# Mutating an antibody Fv against an IS30 family transposase

The starting design was an antibody Fv, a pair of heavy and light variable domains, modelled against an IS30 family transposase from Bacillota, possibly just one domain of it.

Target sequence: MAVYKSITFDNRKKIAALYAKGMSISDISDEVGVALRTLYVELKRGATGKLDQNQRPAYDPVLAQRTYQENIRRRGSGPKRKEVKK

Starting Fv: VH: QVQLVQSGGEVKKPGASVKVSCKASGYTFTIFMISWVRQAPGQGLEWMGWINPHKGKTNYEQKFQGRVTMTTDTSTGTAYMELRSLTSDDTAVYYCARSNGNFWDPDLAFALVVWGQGTTVTVSS VL: DIQLTQSPDSLAVSLGERATINCKSSQSESDDDIDSLLYAWYQQKPGQPPKLLIYWMDVRVSGVPDRFSGSGSGTDFTLTISSLQAEDVAVYYCQQKNYNPPTFGGGTKVDIK

Predicted starting complex, target first:
Amino acid sequence: MAVYKSITFDNRKKIAALYAKGMSISDISDEVGVALRTLYVELKRGATGKLDQNQRPAYDPVLAQRTYQENIRRRGSGPKRKEVKK
Amino acid sequence: QVQLVQSGGEVKKPGASVKVSCKASGYTFTIFMISWVRQAPGQGLEWMGWINPHKGKTNYEQKFQGRVTMTTDTSTGTAYMELRSLTSDDTAVYYCARSNGNFWDPDLAFALVVWGQGTTVTVSS
Amino acid sequence: DIQLTQSPDSLAVSLGERATINCKSSQSESDDDIDSLLYAWYQQKPGQPPKLLIYWMDVRVSGVPDRFSGSGSGTDFTLTISSLQAEDVAVYYCQQKNYNPPTFGGGTKVDIK
């Protein structure tokens, strides 16, 4: 089990490549060194609403990176305020 | 097209059993779990259990333990749900539904993506 | 077991207006990212099976109109229809999945006022 830190964009690209091959999420976790729970949250960050060729929720690493950066900005970088629209 | 096609409606007497089939097509049958959900007239959705076609592992809601058997025939891509000792409270539409999670990915991403058309089972004396 | 309480039981909304459906869970996980993975919304029209609209709280299934959105945090989550259309008349169900069993809310019937 790997010890870790927030996911880098290089990690996201590696996750995407392994995921596209049909590798299990558990094996991707070990290969990339990202905790299993963190990887599930990551897959949601990159979720497109479509299924991929392996009939799993499709994962887009660019979308995931963008979503992550948006989430960090809203949670901890400035004053909290209500979202008016999405 | 991913599709789940169920067997036709049935009328049963109390004490009888019913076996509903669900033919899957358009995907590799053994990858995804099949859930069974029922809906009594005018009521909400009630989850009954799932079966993992990969090795036939099942998980049943407690109220159905001992009365329900879920099976699959991987050669035809068909799931079955048998409910025994029927009472009038079992009158419902029975649905099969496929998850978006698979047998080597944990349940955490579980949602019911594709639904069969439903099978009406009427239990009357 | 996790209990889901859906509100309101029924809702009448004028065409083009916003409809808001709430779902409340009896339990939550330790953070919002994990909680968000547990929730889905379904639409059901008379005589039809349910249709998945949104999974993981706010991920819209491909082909679902963007007037449908999900949101929430902790134990409270919401389905919003930003501009109600005639074809949106249906019963809506929330679902939570943790371990087993998954649970459904009791449903919210949406009608046009």

All structures and binding effects described here were predicted, not measured. Numbering is sequential along each chain rather than following an antibody scheme.

The light chain lay along a target helix, with CDR-L1 against Arg37, Tyr40, Val41 and Lys44, while CDR-L2 reached from Lys44 into the following loop. Heavy CDR-H3 met target Ser24, Ile25, Tyr40 and Arg56, and heavy Phe32 rested on target Gln55. Each variant was compared with the parent, meaning the best design up to that point.

## Light Tyr55→Ser

Light Tyr55→Ser scored far below the parent and was discarded. This framework tyrosine had packed on target Pro57, and with serine no reliable binding pose emerged. Aromatic rings stack well against proline, so the small hydroxyl side chain probably left that surface unsupported.

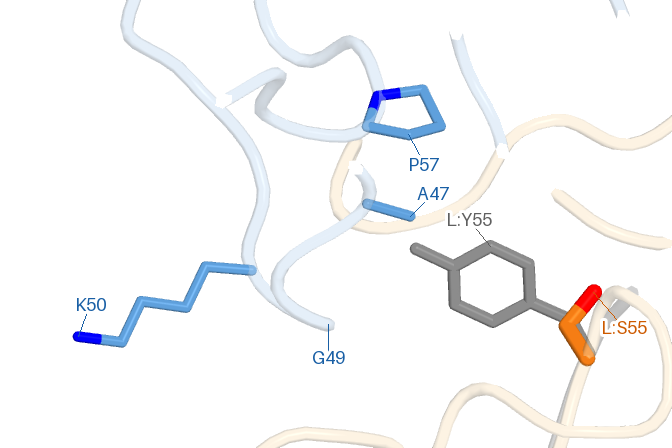
Light Tyr55→Ser laid onto the parent's pose near target Ala47, Gly49, Lys50 and Pro57, with the old side chain gray, the new one orange and target residues blue. Only one of the repeated predictions is pictured each time, with dashes for its possible hydrogen bonds; the text follows the consensus of the predictions, so the two can differ.

## Light Arg60→Asp

The charge reversal light Arg60→Asp scored below the parent, which was retained. The CDR-L2 arginine had only grazed target Thr48 and Gly49, yet the variant could not be placed with confidence. Such faint contacts do not explain the loss.

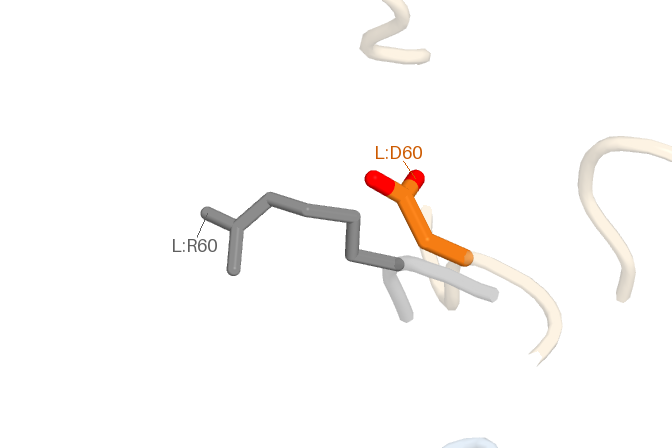
Light Arg60→Asp, with no target residue close enough to be drawn.

## Heavy Asn100→Leu

With heavy Asn100→Leu, the variant scored far above the parent and replaced it. The CDR-H3 asparagine had hardly reached target Gln55 and Pro57, whereas leucine packed against Pro57. Nearby, heavy Arg98 gained a hydrogen bond to target Gln55. A nonpolar side chain probably suited the proline ring better than an amide, which is costly to strip of water.

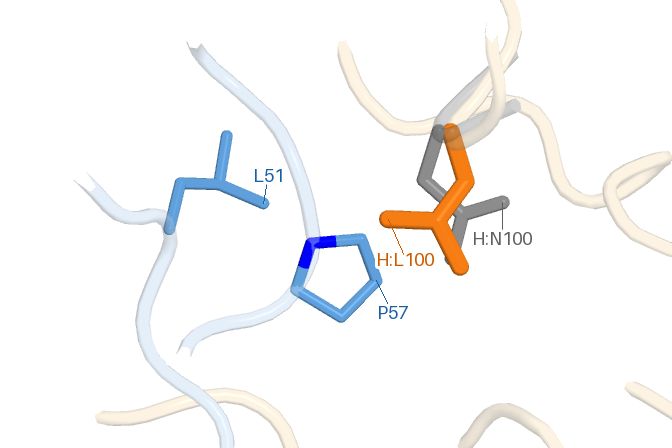
Heavy Asn100→Leu beside target Leu51 and Pro57.

## Heavy Arg98→Ser and light Asp33→Glu

Together, heavy Arg98→Ser and light Asp33→Glu scored far below the parent, and neither was kept. Serine lost the arginine's hydrogen bonds to target Gln55, presumably for lack of reach. Glutamate still packed on target Val41 but did not reproduce the aspartate's salt bridge with target Arg75. Either loss could have mattered.

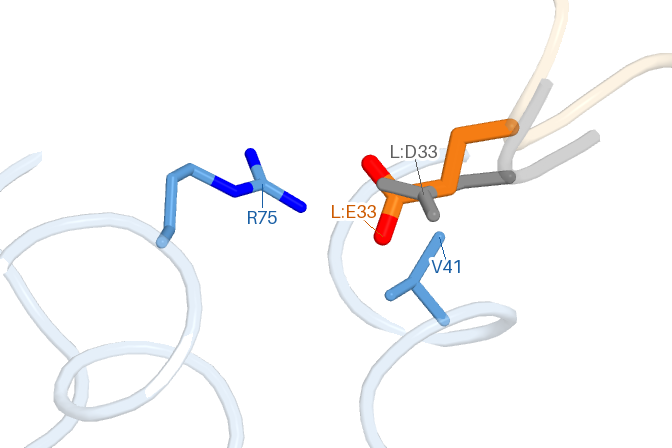
Light Asp33→Glu with target Val41 and Arg75.

## Light Asp33→Glu, Tyr55→Asp and Val59→Pro

Combining light Asp33→Glu, Tyr55→Asp and Val59→Pro gave a variant that scored far below the parent and was dropped. Its placement on the target was uncertain. In the parent, light Asp33 had met target Val41 and Arg75, light Tyr55 had covered Gly49 and Pro57, and light Val59 had touched Ala47. Losing the tyrosine ring again was a plausible cause, though not an isolated one.

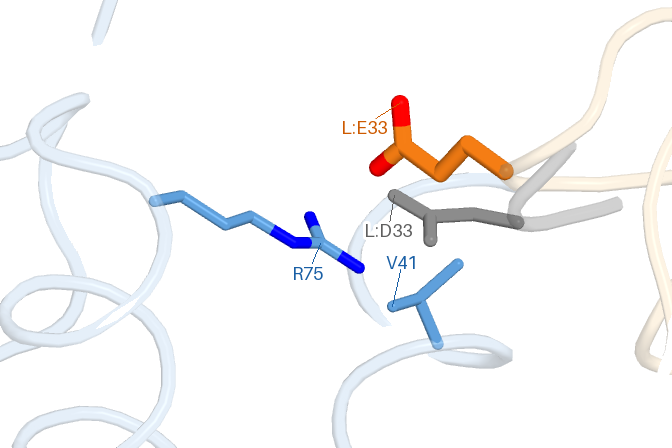
Light Asp33→Glu overlaid on the parent's pose near target Val41 and Arg75.

## Heavy Asn102→Tyr and light Asp33→Lys

Heavy Asn102→Tyr with light Asp33→Lys scored above the parent, and both were carried forward. Where asparagine had skimmed target Arg56, tyrosine packed on it and on target Gly22. An aromatic face can lie favorably against arginine's flat, charged end.

The lysine made no lasting contact, giving up target Val41 and Arg75, and heavy Arg98 lost a hydrogen bond to target Gln55. The Arg75 salt bridge was therefore dispensable in this combination.

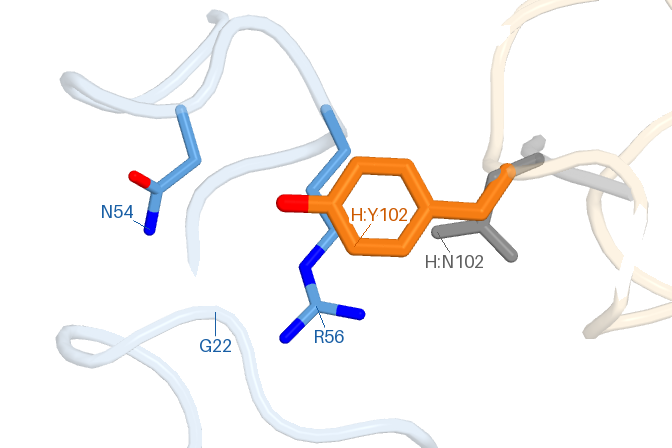
Heavy Asn102→Tyr among target Gly22, Asn54 and Arg56.

## Light Tyr55→His

Light Tyr55→His scored far below the parent and was set aside. The tyrosine's packing on target Pro57 gave way to a complex with no dependable pose. Histidine is aromatic but smaller and more polar, suggesting that a ring alone was not enough here.

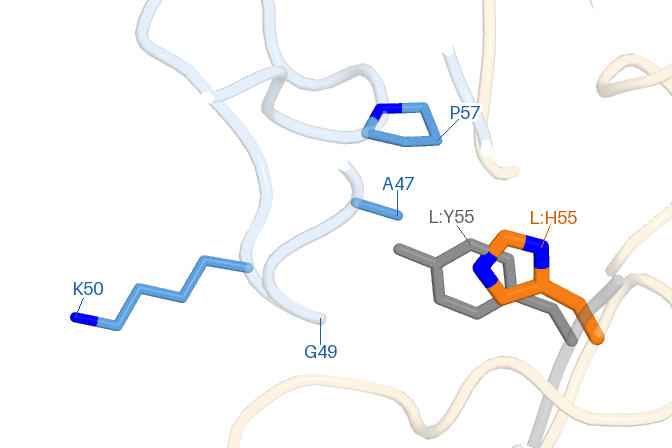
Light Tyr55→His superimposed on the parent's pose near target Ala47, Gly49, Lys50 and Pro57.

## Heavy Asp105→Glu and light Val61→Met

The pair heavy Asp105→Glu and light Val61→Met scored above the parent and took its place. Glutamate preserved the salt bridge with target Arg56 and the packing on Ile25, although the hydrogen bond to the Ile25 backbone was absent from this model. Methionine, like valine, only brushed target Gly49, and heavy Tyr102 lost touch with target Gly22. These contacts offer no clear reason for the gain.

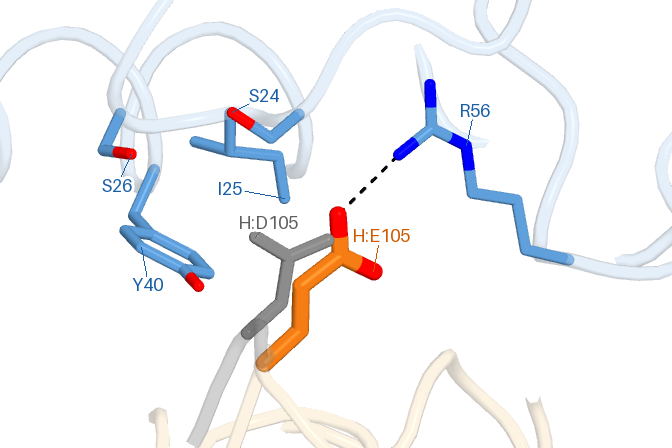
Heavy Asp105→Glu with target Ser24, Ile25, Ser26, Tyr40 and Arg56.

## Heavy Asp107→Gly, light Asp35→Gly and light Ser36→Leu

A variant carrying heavy Asp107→Gly, light Asp35→Gly and light Ser36→Leu scored above the parent and became the new one. Light Leu36 exchanged serine's hydrogen bond to target Lys44 for packing across Tyr40, Val41 and Lys44. Heavy Gly107 hydrogen-bonded to target Tyr40 through the backbone, where aspartate had simply packed, while light Gly35 gave up a salt bridge with target Arg37.

Light Ile34 also took over from light Leu37 in packing on target Tyr40. Nonpolar coverage of this helix may have outweighed the lost polar bonds, but no single mutation can be credited.

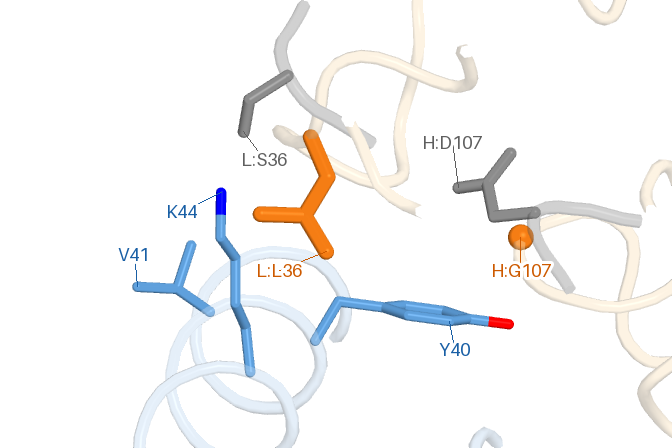
Light Ser36→Leu and heavy Asp107→Gly against target Tyr40, Val41 and Lys44.

## Heavy Gly107→Gln and light Ile34→Trp

Heavy Gly107→Gln plus light Ile34→Trp scored about level with the parent and was not adopted. Glutamine packed on target Tyr40 and hydrogen-bonded to it, replacing glycine's backbone bond. Tryptophan extended isoleucine's contact with Tyr40 to target Leu36 and Arg37. Light Lys33 gained a backbone hydrogen bond with target Arg37, but light Leu36 lost target Val41. The larger side chains fitted without a net predicted benefit.

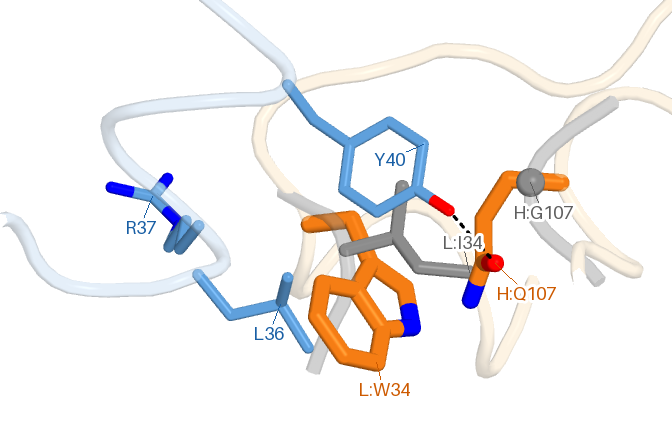
Light Ile34→Trp and heavy Gly107→Gln near target Leu36, Arg37 and Tyr40.

## Heavy Tyr27→Ser

After heavy Tyr27→Ser, the variant scored much the same as the parent, which stayed in place. The CDR-H1 tyrosine had packed on target Gln55, and serine scarcely reached it. That ring apparently contributed little, a reminder that a visible contact need not be an important one.

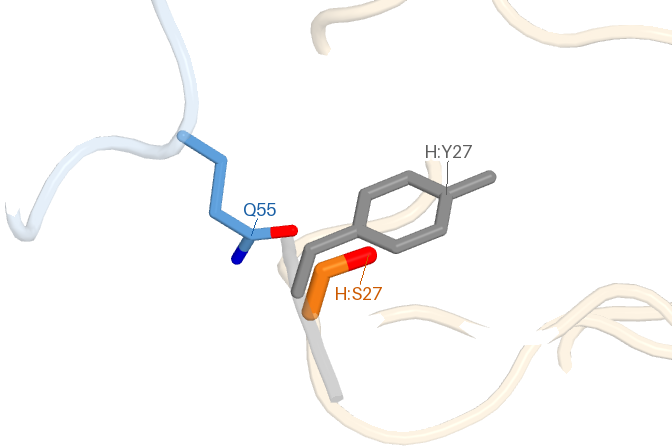
Heavy Tyr27→Ser next to target Gln55.

## Heavy Gly26→Phe, Tyr27→Glu and Leu100→Glu

Heavy Gly26→Phe, Tyr27→Glu and Leu100→Glu together scored far below the parent and were discarded. No convincing pose was found. Heavy Gly26 had been at the fringe of target Gln55, heavy Tyr27 against it, and heavy Leu100 on target Pro57. Given leucine's earlier benefit, placing a charge against the proline was a likely culprit, though the CDR-H1 mutations may have contributed.

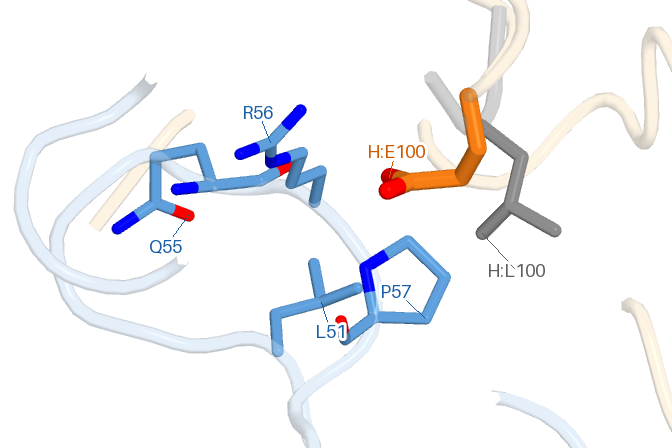
Heavy Leu100→Glu laid onto the parent's pose near target Leu51, Gln55, Arg56 and Pro57.

## Heavy Glu105→Val and light Leu36→Asn

Pairing heavy Glu105→Val with light Leu36→Asn scored far below the parent, so neither was retained. In this parent, glutamate had packed on target Ile25, hydrogen-bonded to its backbone and formed a salt bridge with Arg56. Valine, unable to make either polar bond, packed on target Tyr40 instead. Asparagine kept only a trace of leucine's contact with the target helix, at Lys44.

Heavy Gly107 also lost its bond to target Tyr40. New contacts elsewhere, including a salt bridge from light Asp31 to target Arg37, evidently did not compensate.

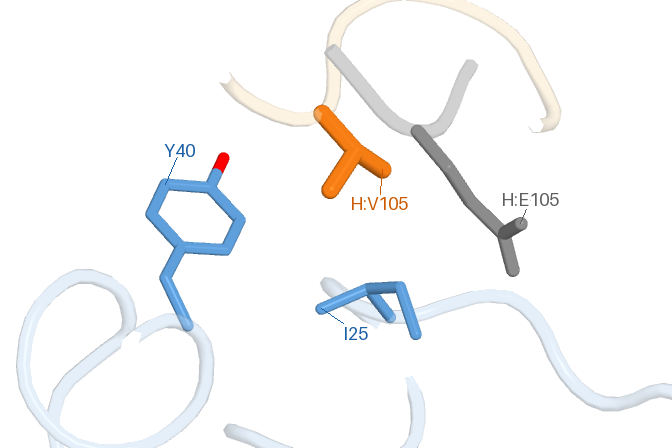
Heavy Glu105→Val near target Ile25 and Tyr40, with the parent laid onto the variant's pose.

## Heavy Gly101→Lys and light Asp58→Ser

With heavy Gly101→Lys and light Asp58→Ser, the variant scored below the parent and went no further. Lysine, like glycine, made only glancing contact with target Arg56, but put a positive charge in its vicinity. Serine reduced the salt bridge with target Lys44 to a hydrogen bond. Heavy Trp104 also slipped off target Ser24, and contacts around target Gln55 rearranged. Poorer charge matching at either site could explain the decline.

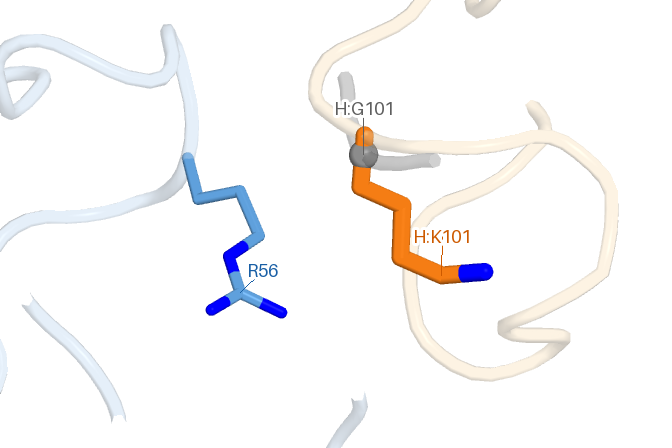
Heavy Gly101→Lys beside target Arg56.

## Light Gly35→Tyr and Met61→Phe

Light Gly35→Tyr and Met61→Phe jointly scored below the parent and were left behind. Phenylalanine packed on target Leu51, which methionine had only grazed. Tyrosine found no stable partner, where glycine had been just within reach of target Arg37 and Val41. Meanwhile, light Leu36 lost target Tyr40 and Val41. The added bulk may have displaced CDR-L1 from the helix.

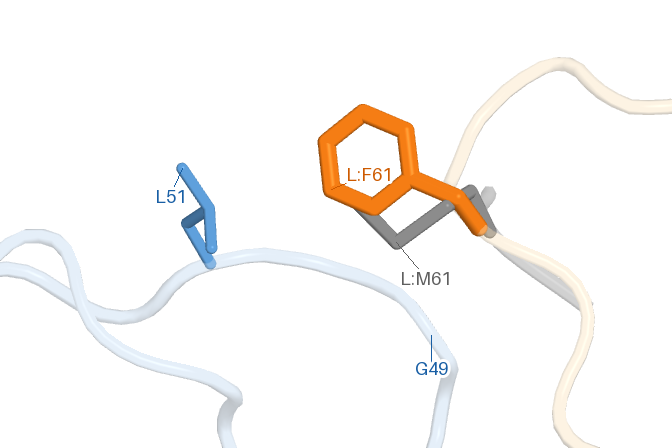
Light Met61→Phe with target Gly49 and Leu51.

## Heavy Pro106→Met, light Ile34→Phe and light Trp56→Glu

The combination of heavy Pro106→Met, light Ile34→Phe and light Trp56→Glu scored far below the parent and was not kept. Its pose could not be trusted. Heavy Pro106 had lightly touched target Tyr40, and light Ile34 had packed on it. Light Trp56 had spanned target Tyr40, Leu43 and Lys44, with a backbone hydrogen bond to Lys44. Replacing that broad ring with a carboxylate seemed the likeliest problem, though it was not tested alone.

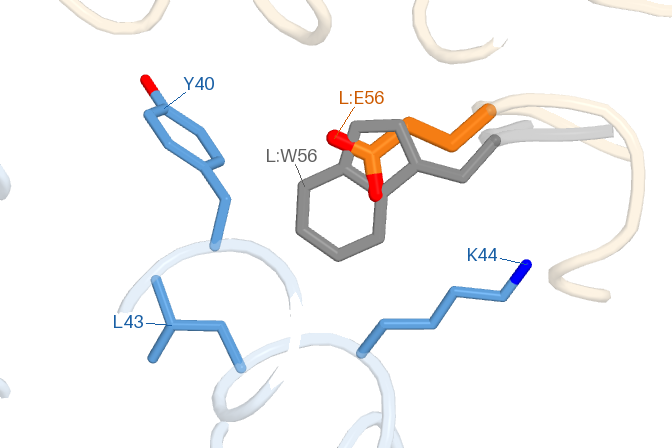
Light Trp56→Glu overlaid on the parent's pose near target Tyr40, Leu43 and Lys44.

## Heavy Tyr102→Asp and Glu105→Met

Heavy Tyr102→Asp with Glu105→Met scored far below the parent, which again remained. Aspartate lost the tyrosine's packing on target Arg56 and formed no steady contact despite its opposite charge. Methionine still packed on target Ile25 but lacked glutamate's hydrogen bond and salt bridge. Neither position now held Arg56, and heavy Gly107 and light Leu36 lost their contacts with target Tyr40. Moving the acid along the loop apparently could not replace a well-positioned one.

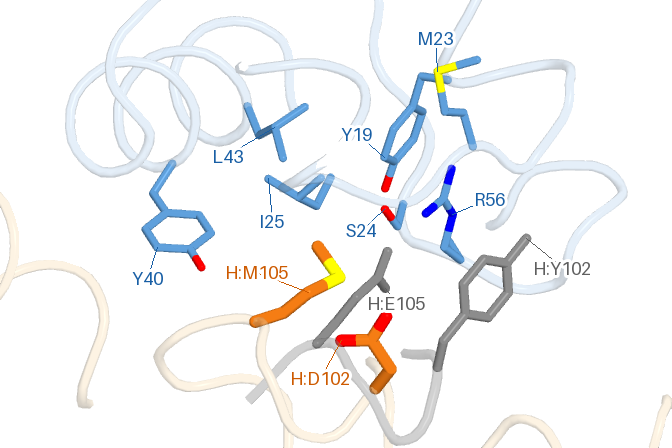
Heavy Glu105→Met and Tyr102→Asp amid target Tyr19, Met23, Ser24, Ile25, Tyr40, Leu43 and Arg56.

## Light Leu36→Arg, Tyr55→Trp and Val59→Pro

Light Leu36→Arg, Tyr55→Trp and Val59→Pro in combination scored far below the parent and were dropped. Tryptophan maintained the packing on target Pro57, but arginine abandoned leucine's patch on target Tyr40, Val41 and Lys44, perhaps repelled by that lysine. Proline kept valine's contact with target Lys44 but not Ala47, and light Trp56 lost its backbone hydrogen bond to Lys44. The damage may thus have come from loosening the grip on the helix.

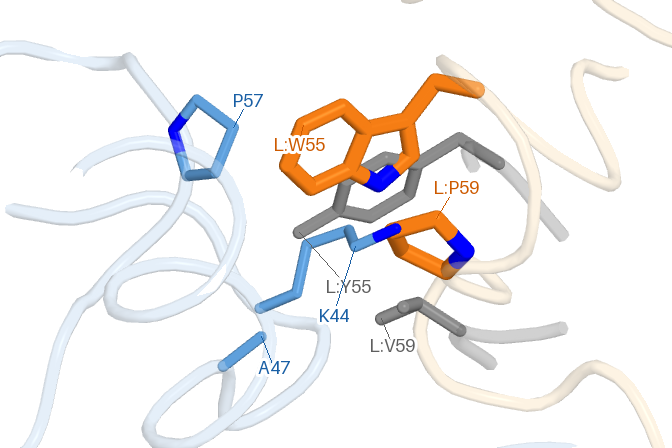
Light Tyr55→Trp and Val59→Pro with target Lys44, Ala47 and Pro57.

## The final design

The best design overall was the parent established by heavy Asp107→Gly, light Asp35→Gly and light Ser36→Leu. It also carried heavy Asn100→Leu, Asn102→Tyr and Asp105→Glu, and light Asp33→Lys and Val61→Met. It scored far above the starting design, with a confidently predicted interface.

Final Fv: VH: QVQLVQSGGEVKKPGASVKVSCKASGYTFTIFMISWVRQAPGQGLEWMGWINPHKGKTNYEQKFQGRVTMTTDTSTGTAYMELRSLTSDDTAVYYCARSLGYFWEPGLAFALVVWGQGTTVTVSS VL: DIQLTQSPDSLAVSLGERATINCKSSQSESDDKIGLLLYAWYQQKPGQPPKLLIYWMDVRMSGVPDRFSGSGSGTDFTLTISSLQAEDVAVYYCQQKNYNPPTFGGGTKVDIK

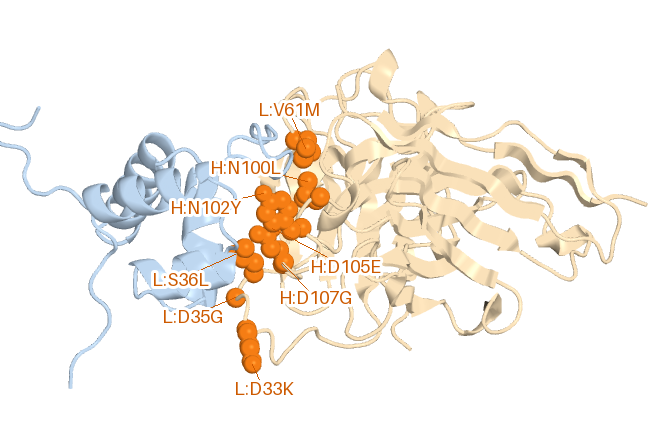
The whole final complex, with the target pale blue, the binder pale orange and side chains that differ from the start as orange spheres.

## What this target wants from a binder

The predictions favored nonpolar packing around target Pro57, supplied by light Tyr55 and heavy Leu100, the positions with the clearest single-mutation evidence. At target Arg56, they favored an aromatic at heavy 102 and an acid at heavy 105 that could also reach the Ile25 backbone. Heavy Arg98 held the backbone of target Gln55, whereas the ring of heavy Tyr27 was expendable.

Along the target helix from Tyr40 to Lys44, the favored arrangement was hydrophobic light Leu36 and Trp56, with acidic light Asp58 paired to Lys44. This evidence came from combined mutations and is less certain.

The predictions argued against smaller or more polar residues at light 55 and against aspartate at light 60. More tentatively, they disfavored charges at heavy 100 or light 56, polar side chains at light 36, proline at light 59 and removal of the acid at heavy 105.